# Fitting an antibody to the PX domain of sorting nexin MVP1

The target is the PX domain of sorting nexin MVP1 from Yarrowia lipolytica. The site spans helices, strands and a loop, and it mixes nonpolar side chains with acidic and basic ones. The chemical problem is to cover the nonpolar surface while leaving each nearby charge with either water or a suitable partner.

Target sequence: ADSVTLAIVPEREGMFLFRHVNYSISSVSGTDRITVIRRYSDFSWLQDYLLKKYCFRQVPLLPPKRLAVNGHYLSSDNYFLERRRRGLTRFINQVLRHPVLGQDEAVRTFVTLRNDIS

Starting antibody Fv: VH: QVQLVQSGAEVKKPGSSVKVSCKASGGFFSVELLHWVRQAPGQGLEWMGIILQFMGRTYYNQRFKGRVTITADESTSTAYMELSSLRSEDTAVYYCARFYLRFRSPRNLNVWGQGTLVTVSS VL: DIVMTQTPLSLSVTPGQPASISCRSSQSLRYTAGKNLLHWYLQKPGQSPQLLIYEASNRASGVPDRFSGSGSGTDFTLKISRVEAEDVGVYYCMQDLQILATFGQGTKLEIK

Co-folded model of the target and the binder:
């Protein structure tokens, strides 16, 4: 896939404290559609991996992560969440479109591998 | 081409731990997507876990919960599996492996280490 | 966990004769584009497992055409059209639809 779309995954937040925002990453290639679930820290790890592996390439930047206040993760402003979603979308699509980074096995696994272990 | 070379056979006492290494030849970061599988004498293959270094995640078979630790060192291209609180039932050959990866590219990766015999004798 | 069940667990075959091994999964192994994430491995005596068939029906590189795979969903079959002495070993089906890969119990093939 040459590009992906991200959506914030809604959850029933009143049942449990929601420590992490989940993003669905959907790719469409011809007739294939693959959707996987990732969180911000997954993107941070991927960027770090790419920076280490491809020290002579321009690795795209991530959007800022919101910081916890008083040691607790507080509910996020919808405006900041949407900006972060857009930034993550830009990041991953710039990686996928890069002639070297987009061919990386870990990058391809990041956008296609479901990691649902019960 | 990735090749996986594992550490040598070990004899261990019950209650101790063992750490098996798996060195990947074929370049920096070749230890991504390495599965650990074991096989007791005369028995089938049993999946133990995987580390996904590029996402900072480690997944384990619940049968080994609390006893298995899987790590990787990209700088040395080496992955490790440590099994603690060893029992005689843990006597087995331990493998590191890369299974077929489901990419749109039809490339198939099927590389297994040679296996490491761990004998737990009482 | 997806449970993989093989039958038979043991098979004795006269050289030159066909062999057939069944694998059933506790849930569908269908993925996108009609792919089934079911794979067949052969472990020859004293060796590590080696890939024979991937995605139910595709032969891995270097695998003789006497090996074929079929099936979809939850039911899969590995066939050997003419068993040779070098085919001795234990055959495993495996799924990687989930990251927690699971194997069948194995089918030991022996020459009679």
């Amino acid at each position: 896939a040459d590009s992906v779309t991200l959506a914030i995954v809604p959850e029933r937040e009143g049942m449990f404290l929601f420590r992490h925002v989940n993003y669905s990453i959907s790719s469409v290639s011809g007739t294939d559609r693959i959707t996987v679930i990732r969180r911000y820290s997954d993107f941070s790890w991927l960027q770090d991996y790419l920076l280490k592996k491809y020290c002579f390439r321009q690795v795209p930047l991530l959007p800022p992560k919101r910081l916890a206040v008083n040691g607790h993760y507080l509910s996020s402003d919808n405006y900041f969440l949407e900006r972060r979603r857009r930034g993550l979308t830009r990041f991953i699509n710039q990686v996928l479109r890069h002639p070297v980074l987009g061919q990386d096995e870990a990058v391809r696994t990041f956008v296609t591998l479901r990691n649902d272990i019960s | 081409q990735v090749q996986l070379v594992q550490s040598g056979a070990e004899v261990k006492k019950p209650g101790s731990s063992v750490k098996v290494s798996c060195k990947a030849s074929g370049g920096f970061f070749s230890v991504e997507l390495l599965h650990w599988v074991r096989q007791a004498p005369g028995q089938g293959l049993e999946w133990m876990g995987i580390i996904l270094q590029f996402m900072g995640r480690t997944y384990y078979n619940q049968r080994f919960k609390g006893r298995v630790t899987i790590t990787a060192d990209e700088s040395t291209s080496t992955a490790y599996m440590e099994l603690s609180s060893l029992r005689s039932e843990d006597t087995a050959v331990y493998y590191c492996a890369r299974f077929y990866l489901r990419f749109r590219s039809p490339r198939n990766l099927n590389v297994w280490g040679q296996g490491t015999l761990v004998t737990v004798s009482s | 966990d997806i449970v993989m069940t093989q039958t038979p667990l043991s098979l004795s075959v006269t050289p030159g004769q066909p062999a057939s091994i069944s694998c059933r999964s506790s849930q569908s192994l269908r993925y996108t584009a009609g792919k089934n994430l079911l794979h067949w491995y052969l472990q020859k005596p004293g060796q590590s497992p080696q890939l024979l068939i991937y995605e139910a029906s595709n032969r891995a590189s270097g695998v003789p055409d006497r090996f074929s795979g079929s099936g979809s969903g939850t039911d899969f079959t590995l066939k050997i059209s003419r068993v040779e002495a070098e085919d001795v070993g234990v055959y495993y089906c495996m799924q990687d639809l989930q990251i927690l890969a699971t194997f069948g119990q194995g089918t030991k093939l022996e020459i009679k």

All structures and outcomes here are in silico predictions, with binding judged from a modelled interface and never measured. Residues are numbered sequentially along each chain, without an antibody numbering scheme.

In the starting model, heavy-chain Phe54 in CDR-H2 lies against target Leu46, Tyr49, Ala106, Thr109 and Phe110. Heavy-chain Arg57 and Arg98 form salt bridges with target Asp42 and Glu105, respectively, while light-chain Tyr31 hydrogen-bonds to the backbone of target Thr112. Each trial alters the best design so far, called the incumbent, and is compared with it.

## Trial 1

Heavy-chain p.Leu101Thr, p.Arg104Lys and p.Ser105Gly, all in CDR-H3, leave predicted binding essentially unchanged, so the incumbent stays.

Heavy-chain Leu101 rests against target Glu105, and heavy-chain Ser105 grazes target Arg108. Their replacements make no lasting contact, nor does either residue at heavy-chain position 104. The lost contacts may be minor, or offset by new hydrogen bonds from heavy-chain Arg57 and Arg107 to target Asn115 and Gln103.

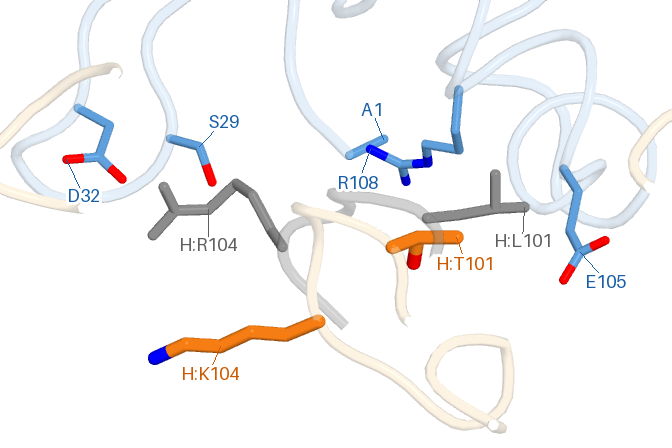
Heavy-chain p.Arg104Lys and p.Leu101Thr, with old side chains gray, new ones orange and target residues, including Glu105 and Arg108, blue. Throughout, dashed lines are the polar contacts of just the one model drawn; the text counts only contacts that most of the models share.

## Trial 2

Heavy-chain p.Glu32Tyr and p.Phe103Tyr, with light-chain p.Leu100Phe, give a large predicted loss and are dropped.

In the incumbent, heavy-chain Glu32 meets target Tyr49, heavy-chain Phe103 lies against target Arg108 and Thr109, and light-chain Leu100 has no stable partner. The variant cannot be placed reliably. Added bulk or a poorly accommodated hydroxyl could be responsible, but no single change can be blamed.

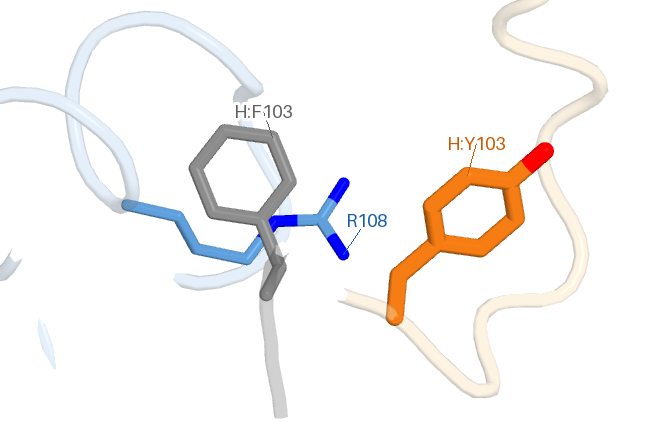
Heavy-chain p.Phe103Tyr with target Arg108, the old binder overlaid on the new pose.

## Trial 3

With heavy-chain p.Gln53Tyr, p.Arg102Leu and p.Arg104Thr, the design ranks lower and is set aside.

Beforehand, heavy-chain Gln53 only brushes target Trp45, and heavy-chain Arg102 skims target Thr112, Leu113 and Arg114. These faint contacts do not explain the loss, and the variant's pose is too uncertain to interpret.

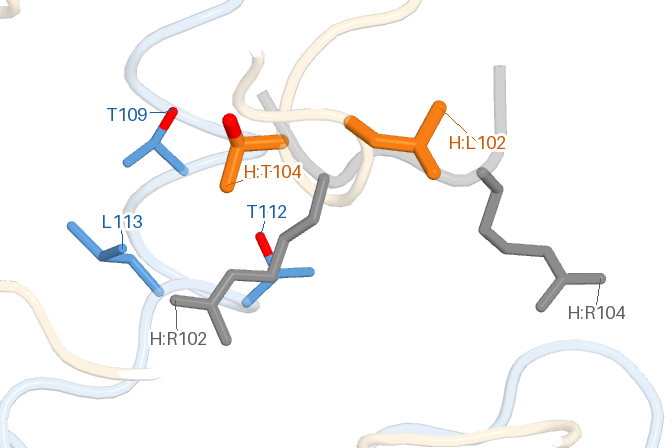
Heavy-chain p.Arg104Thr and p.Arg102Leu with target Thr109, Thr112 and Leu113, the old binder overlaid on the new pose.

## Trial 4

Combining heavy-chain p.Leu101Lys and p.Phe103His with light-chain p.Ile99Tyr underperforms badly in silico. The incumbent stands.

The heavy-chain changes replace nonpolar groups lying against the target helix at Glu105, Arg108 and Thr109. Light-chain Ile99 has only glancing contact with target Leu113 and Arg114. Lysine near a glutamate looks attractive, yet no dependable pose emerges. The cost of stripping water from more polar side chains is one possible cause.

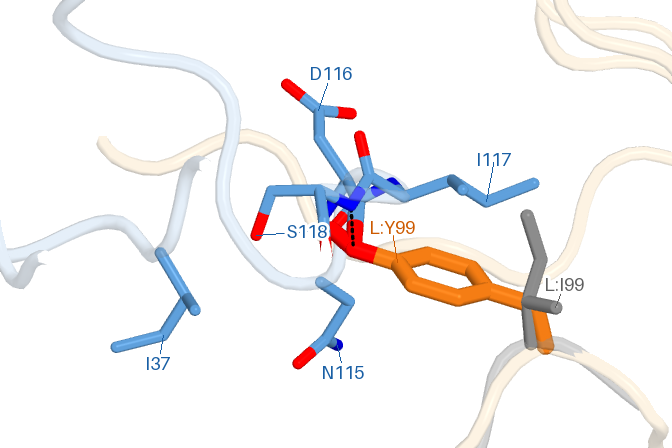
Light-chain p.Ile99Tyr with target Asn115, Asp116 and Ile117, the old binder overlaid on the new pose.

## Trial 5

Heavy-chain p.Phe103Trp alone ranks about level with the incumbent and is not kept.

The larger ring leaves target Arg108 and Thr109 for Val28, Ser29, Ile34 and Thr112. Elsewhere, heavy-chain Ser30 gains a hydrogen bond to target Tyr49, while light-chain Tyr31 loses its bond to target Thr112. This looks like an even exchange.

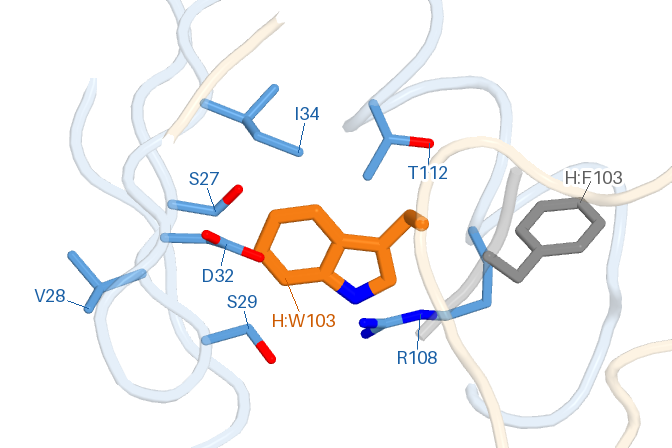
Heavy-chain p.Phe103Trp with target Val28, Ser29, Ile34, Arg108 and Thr112.

## Trial 6

Heavy-chain p.Phe103Trp, now joined by heavy-chain p.Leu109Lys and light-chain p.Gln98Asn, yields a predicted gain. This design becomes the incumbent.

Here the tryptophan keeps the phenylalanine's partners, target Arg108 and Thr109, and adds Glu105. Light-chain Asn98 in CDR-L3 reaches target Asp116, whereas the glutamine had no regular partner. Heavy-chain position 109 stays out of contact. Light-chain Tyr31 and Thr32 gain hydrogen bonds to target Arg114 and Asp32. Since tryptophan alone is neutral, the gain appears to need at least one companion change.

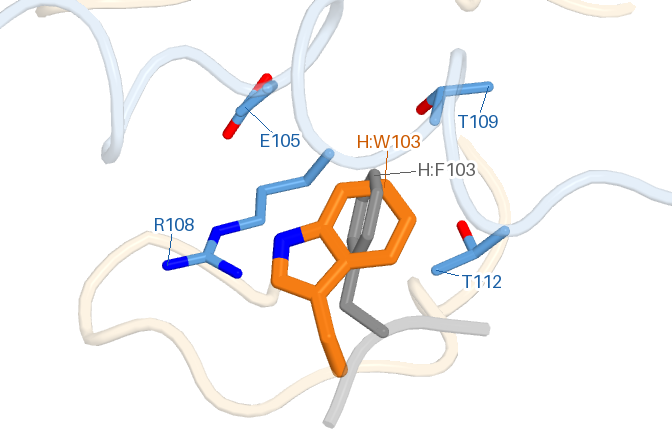
Heavy-chain p.Phe103Trp with target Glu105, Arg108, Thr109 and Thr112.

## Trial 7

After heavy-chain p.Gln53Arg, predicted binding is about the same, and the incumbent is retained.

Glutamine and arginine both merely graze target Trp45. The added charge finds no partner, which may be why it matters little despite small contact shifts elsewhere.

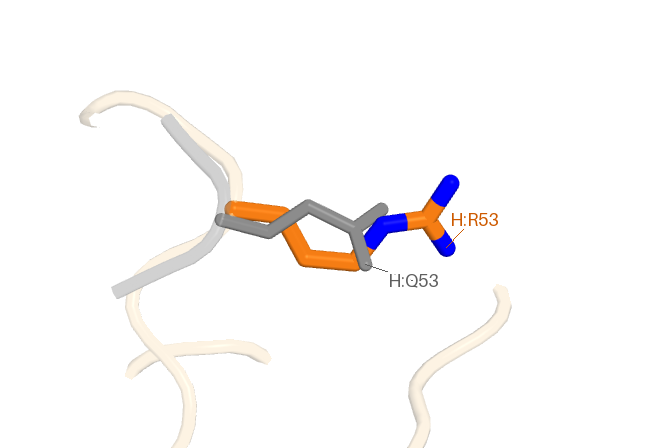
Heavy-chain p.Gln53Arg, with no target residue close enough to draw.

## Trial 8

Together, heavy-chain p.Phe29Tyr, p.Gln53Arg and p.Arg107Tyr outperform the incumbent in silico, and all are carried forward.

Heavy-chain Tyr29 in CDR-H1 lightly touches target Glu105, where phenylalanine made no lasting contact. Heavy-chain Tyr107 skims the same glutamate, replacing an arginine that brushed both it and target Gln103. Heavy-chain Arg53 remains marginal at target Trp45.

Farther away, heavy-chain Tyr59 gains contact with target Ile117 and light-chain Ile99 with target Asn115, while heavy-chain Trp103 leaves target Glu105. The benefit may therefore be indirect, through a small resettling of the interface, and it cannot be assigned to one change.

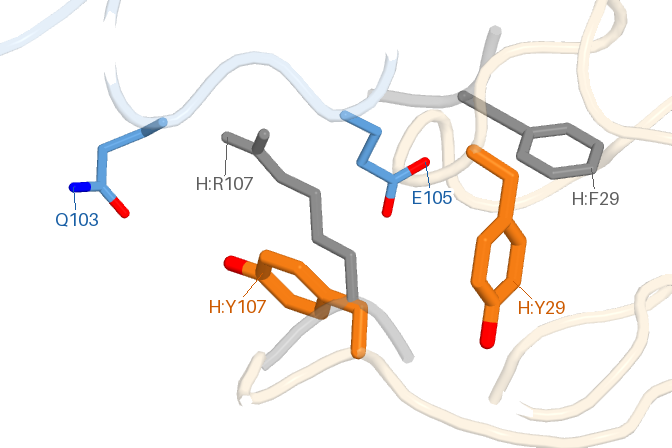
Heavy-chain p.Phe29Tyr and p.Arg107Tyr with target Gln103 and Glu105.

## Trial 9

Heavy-chain p.Arg104Lys is computed to be roughly neutral and is not adopted.

Neither side chain engages the target consistently, and the positive charge is conserved. This agrees with trial 1, which includes the same change.

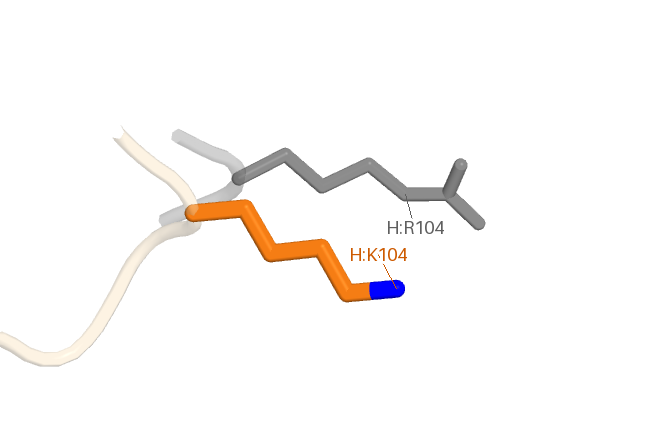
Heavy-chain p.Arg104Lys, with no target residue near enough to show.

## Trial 10

Heavy-chain p.Phe54Leu sharply reduces predicted binding, so phenylalanine stays.

The ring sits among target Tyr49, Ala106, Thr109 and Phe110, and the residue's backbone hydrogen-bonds to that of target Leu46. With leucine, the antibody has no trustworthy placement. Because leucine is also nonpolar, this isolated change suggests that the space between the helices needs the size and flat face of an aromatic ring.

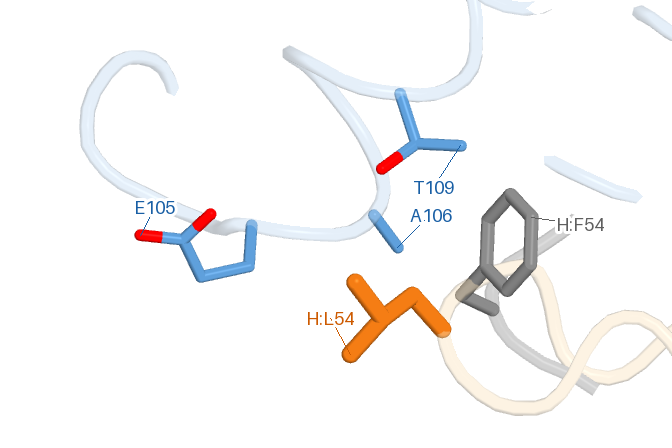
Heavy-chain p.Phe54Leu with target Glu105, Ala106 and Thr109, the old binder overlaid on the new pose.

## Trial 11

Heavy-chain p.Arg102His plus light-chain p.Tyr31Trp and p.Ile99Phe ranks far lower and is discarded.

In the incumbent, light-chain Tyr31 lies against target Ile34 and Arg114 and hydrogen-bonds to target Thr112 and Arg114. Light-chain Ile99 meets target Leu113 and Asn115, while heavy-chain Arg102 is peripheral. Larger rings might crowd this target loop, and tryptophan lacks tyrosine's hydroxyl, but the uncertain pose leaves both ideas unconfirmed.

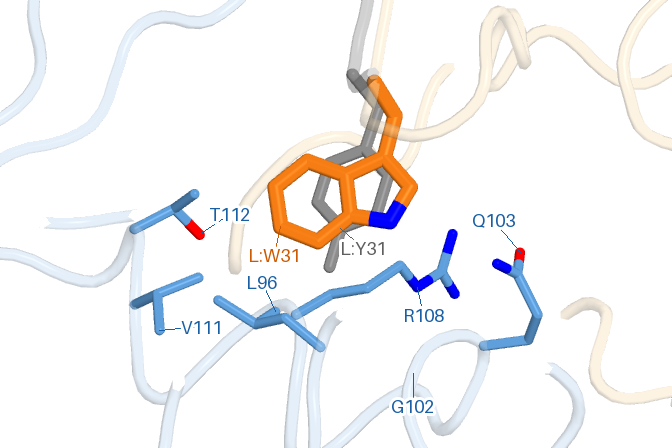
Light-chain p.Tyr31Trp with target Arg108, Val111 and Thr112, the old binder overlaid on the new pose.

## Trial 12

Heavy-chain p.Trp103Lys is computed to be strongly unfavorable, and the incumbent remains.

The tryptophan rests against target Arg108 and Thr112, whereas the lysine variant has no reliable pose. An aromatic face can lie comfortably along an arginine. Lysine offers less surface and a like charge, which plausibly accounts for the loss.

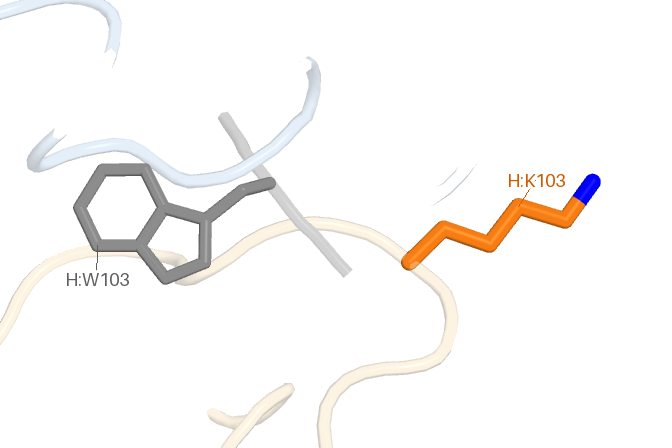
Heavy-chain p.Trp103Lys, the old binder overlaid on the new pose, with no target residue close enough to draw.

## Trial 13

Heavy-chain p.Glu32Leu and p.Trp103Lys, with light-chain p.Gly34Ser, produce a predicted loss and are not retained.

Heavy-chain Lys103 touches target Arg108, bringing positive charges together, and lacks tryptophan's contact with target Thr112. Heavy-chain Leu32 firms up a faint contact with target Tyr49, and light-chain Ser34 hydrogen-bonds to target Asp32, which glycine only brushed. These additions may soften the penalty seen in trial 12, although other contacts disappear, including that of heavy-chain Leu33 with target Thr109.

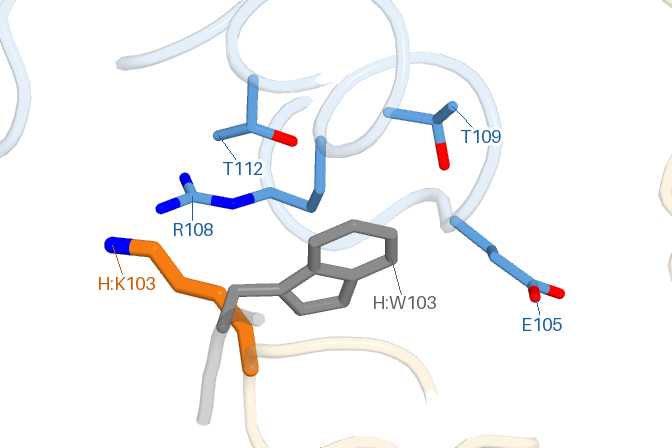
Heavy-chain p.Trp103Lys with target Glu105, Arg108, Thr109 and Thr112.

## Trial 14

Heavy-chain p.Arg102Pro ranks slightly higher and enters the incumbent.

Arginine skims target Thr112 and Leu113, while proline has no persistent partner, so contacts do not explain the gain. Proline may restrain CDR-H3 next to heavy-chain Trp103. Leucine and histidine at position 102 appear only alongside other changes, so they offer no clean comparison.

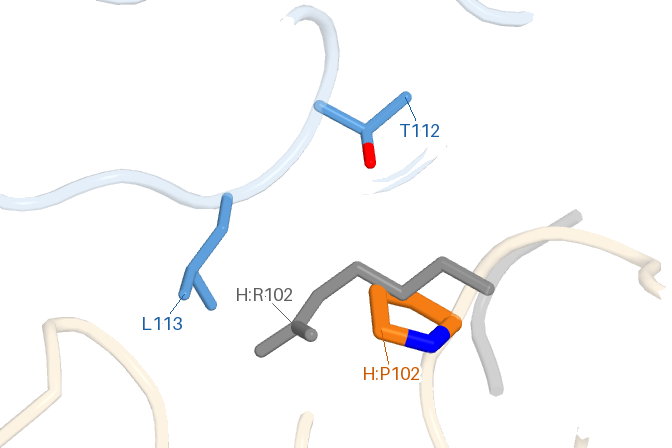
Heavy-chain p.Arg102Pro with target Thr112 and Leu113.

## What the predictions favor

The best design is that of trial 14, which ranks far higher than the start. It carries heavy-chain p.Phe29Tyr, p.Gln53Arg, p.Arg102Pro, p.Phe103Trp, p.Arg107Tyr and p.Leu109Lys, plus light-chain p.Gln98Asn, and its interface is predicted with confidence.

Final sequence: VH: QVQLVQSGAEVKKPGSSVKVSCKASGGFYSVELLHWVRQAPGQGLEWMGIILRFMGRTYYNQRFKGRVTITADESTSTAYMELSSLRSEDTAVYYCARFYLPWRSPYNKNVWGQGTLVTVSS VL: DIVMTQTPLSLSVTPGQPASISCRSSQSLRYTAGKNLLHWYLQKPGQSPQLLIYEASNRASGVPDRFSGSGSGTDFTLKISRVEAEDVGVYYCMQDLNILATFGQGTKLEIK

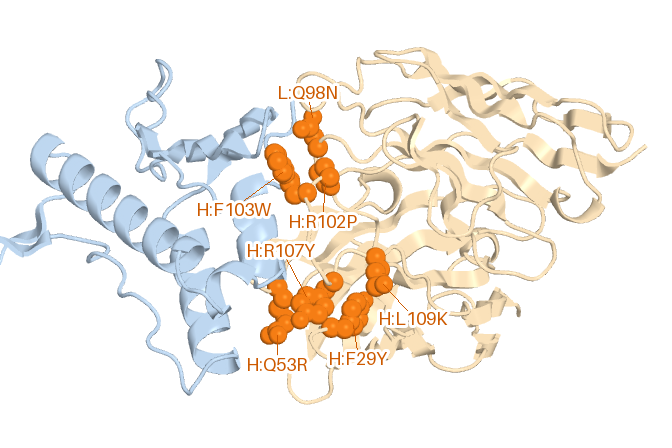
The whole final complex, with the target pale blue, the binder pale orange and side chains that differ from the start as orange spheres.

The predictions favor aromatic side chains against the target helices: phenylalanine at heavy-chain position 54, and tryptophan or phenylalanine at heavy-chain position 103. Single changes support both, along with a slight preference for proline at heavy-chain position 102.

Around these rings, the final model has heavy-chain Met55 against target Phe110, and heavy-chain Arg57 and Arg98 paired with target Asp42 and Glu105, although these positions are never varied. The target stretch from Thr112 to Ile117 is met by hydrogen-bonding tyrosines, heavy-chain Tyr59 and light-chain Tyr31, and by aliphatic light-chain Ile99 and Leu100.

The clearest things to avoid are leucine at heavy-chain position 54 and lysine at heavy-chain position 103, beside target Arg108. Bulkier aromatic residues at light-chain positions 31, 99 and 100, and tyrosine or histidine at heavy-chain position 103, also warrant caution, though their predicted losses come only from combined changes.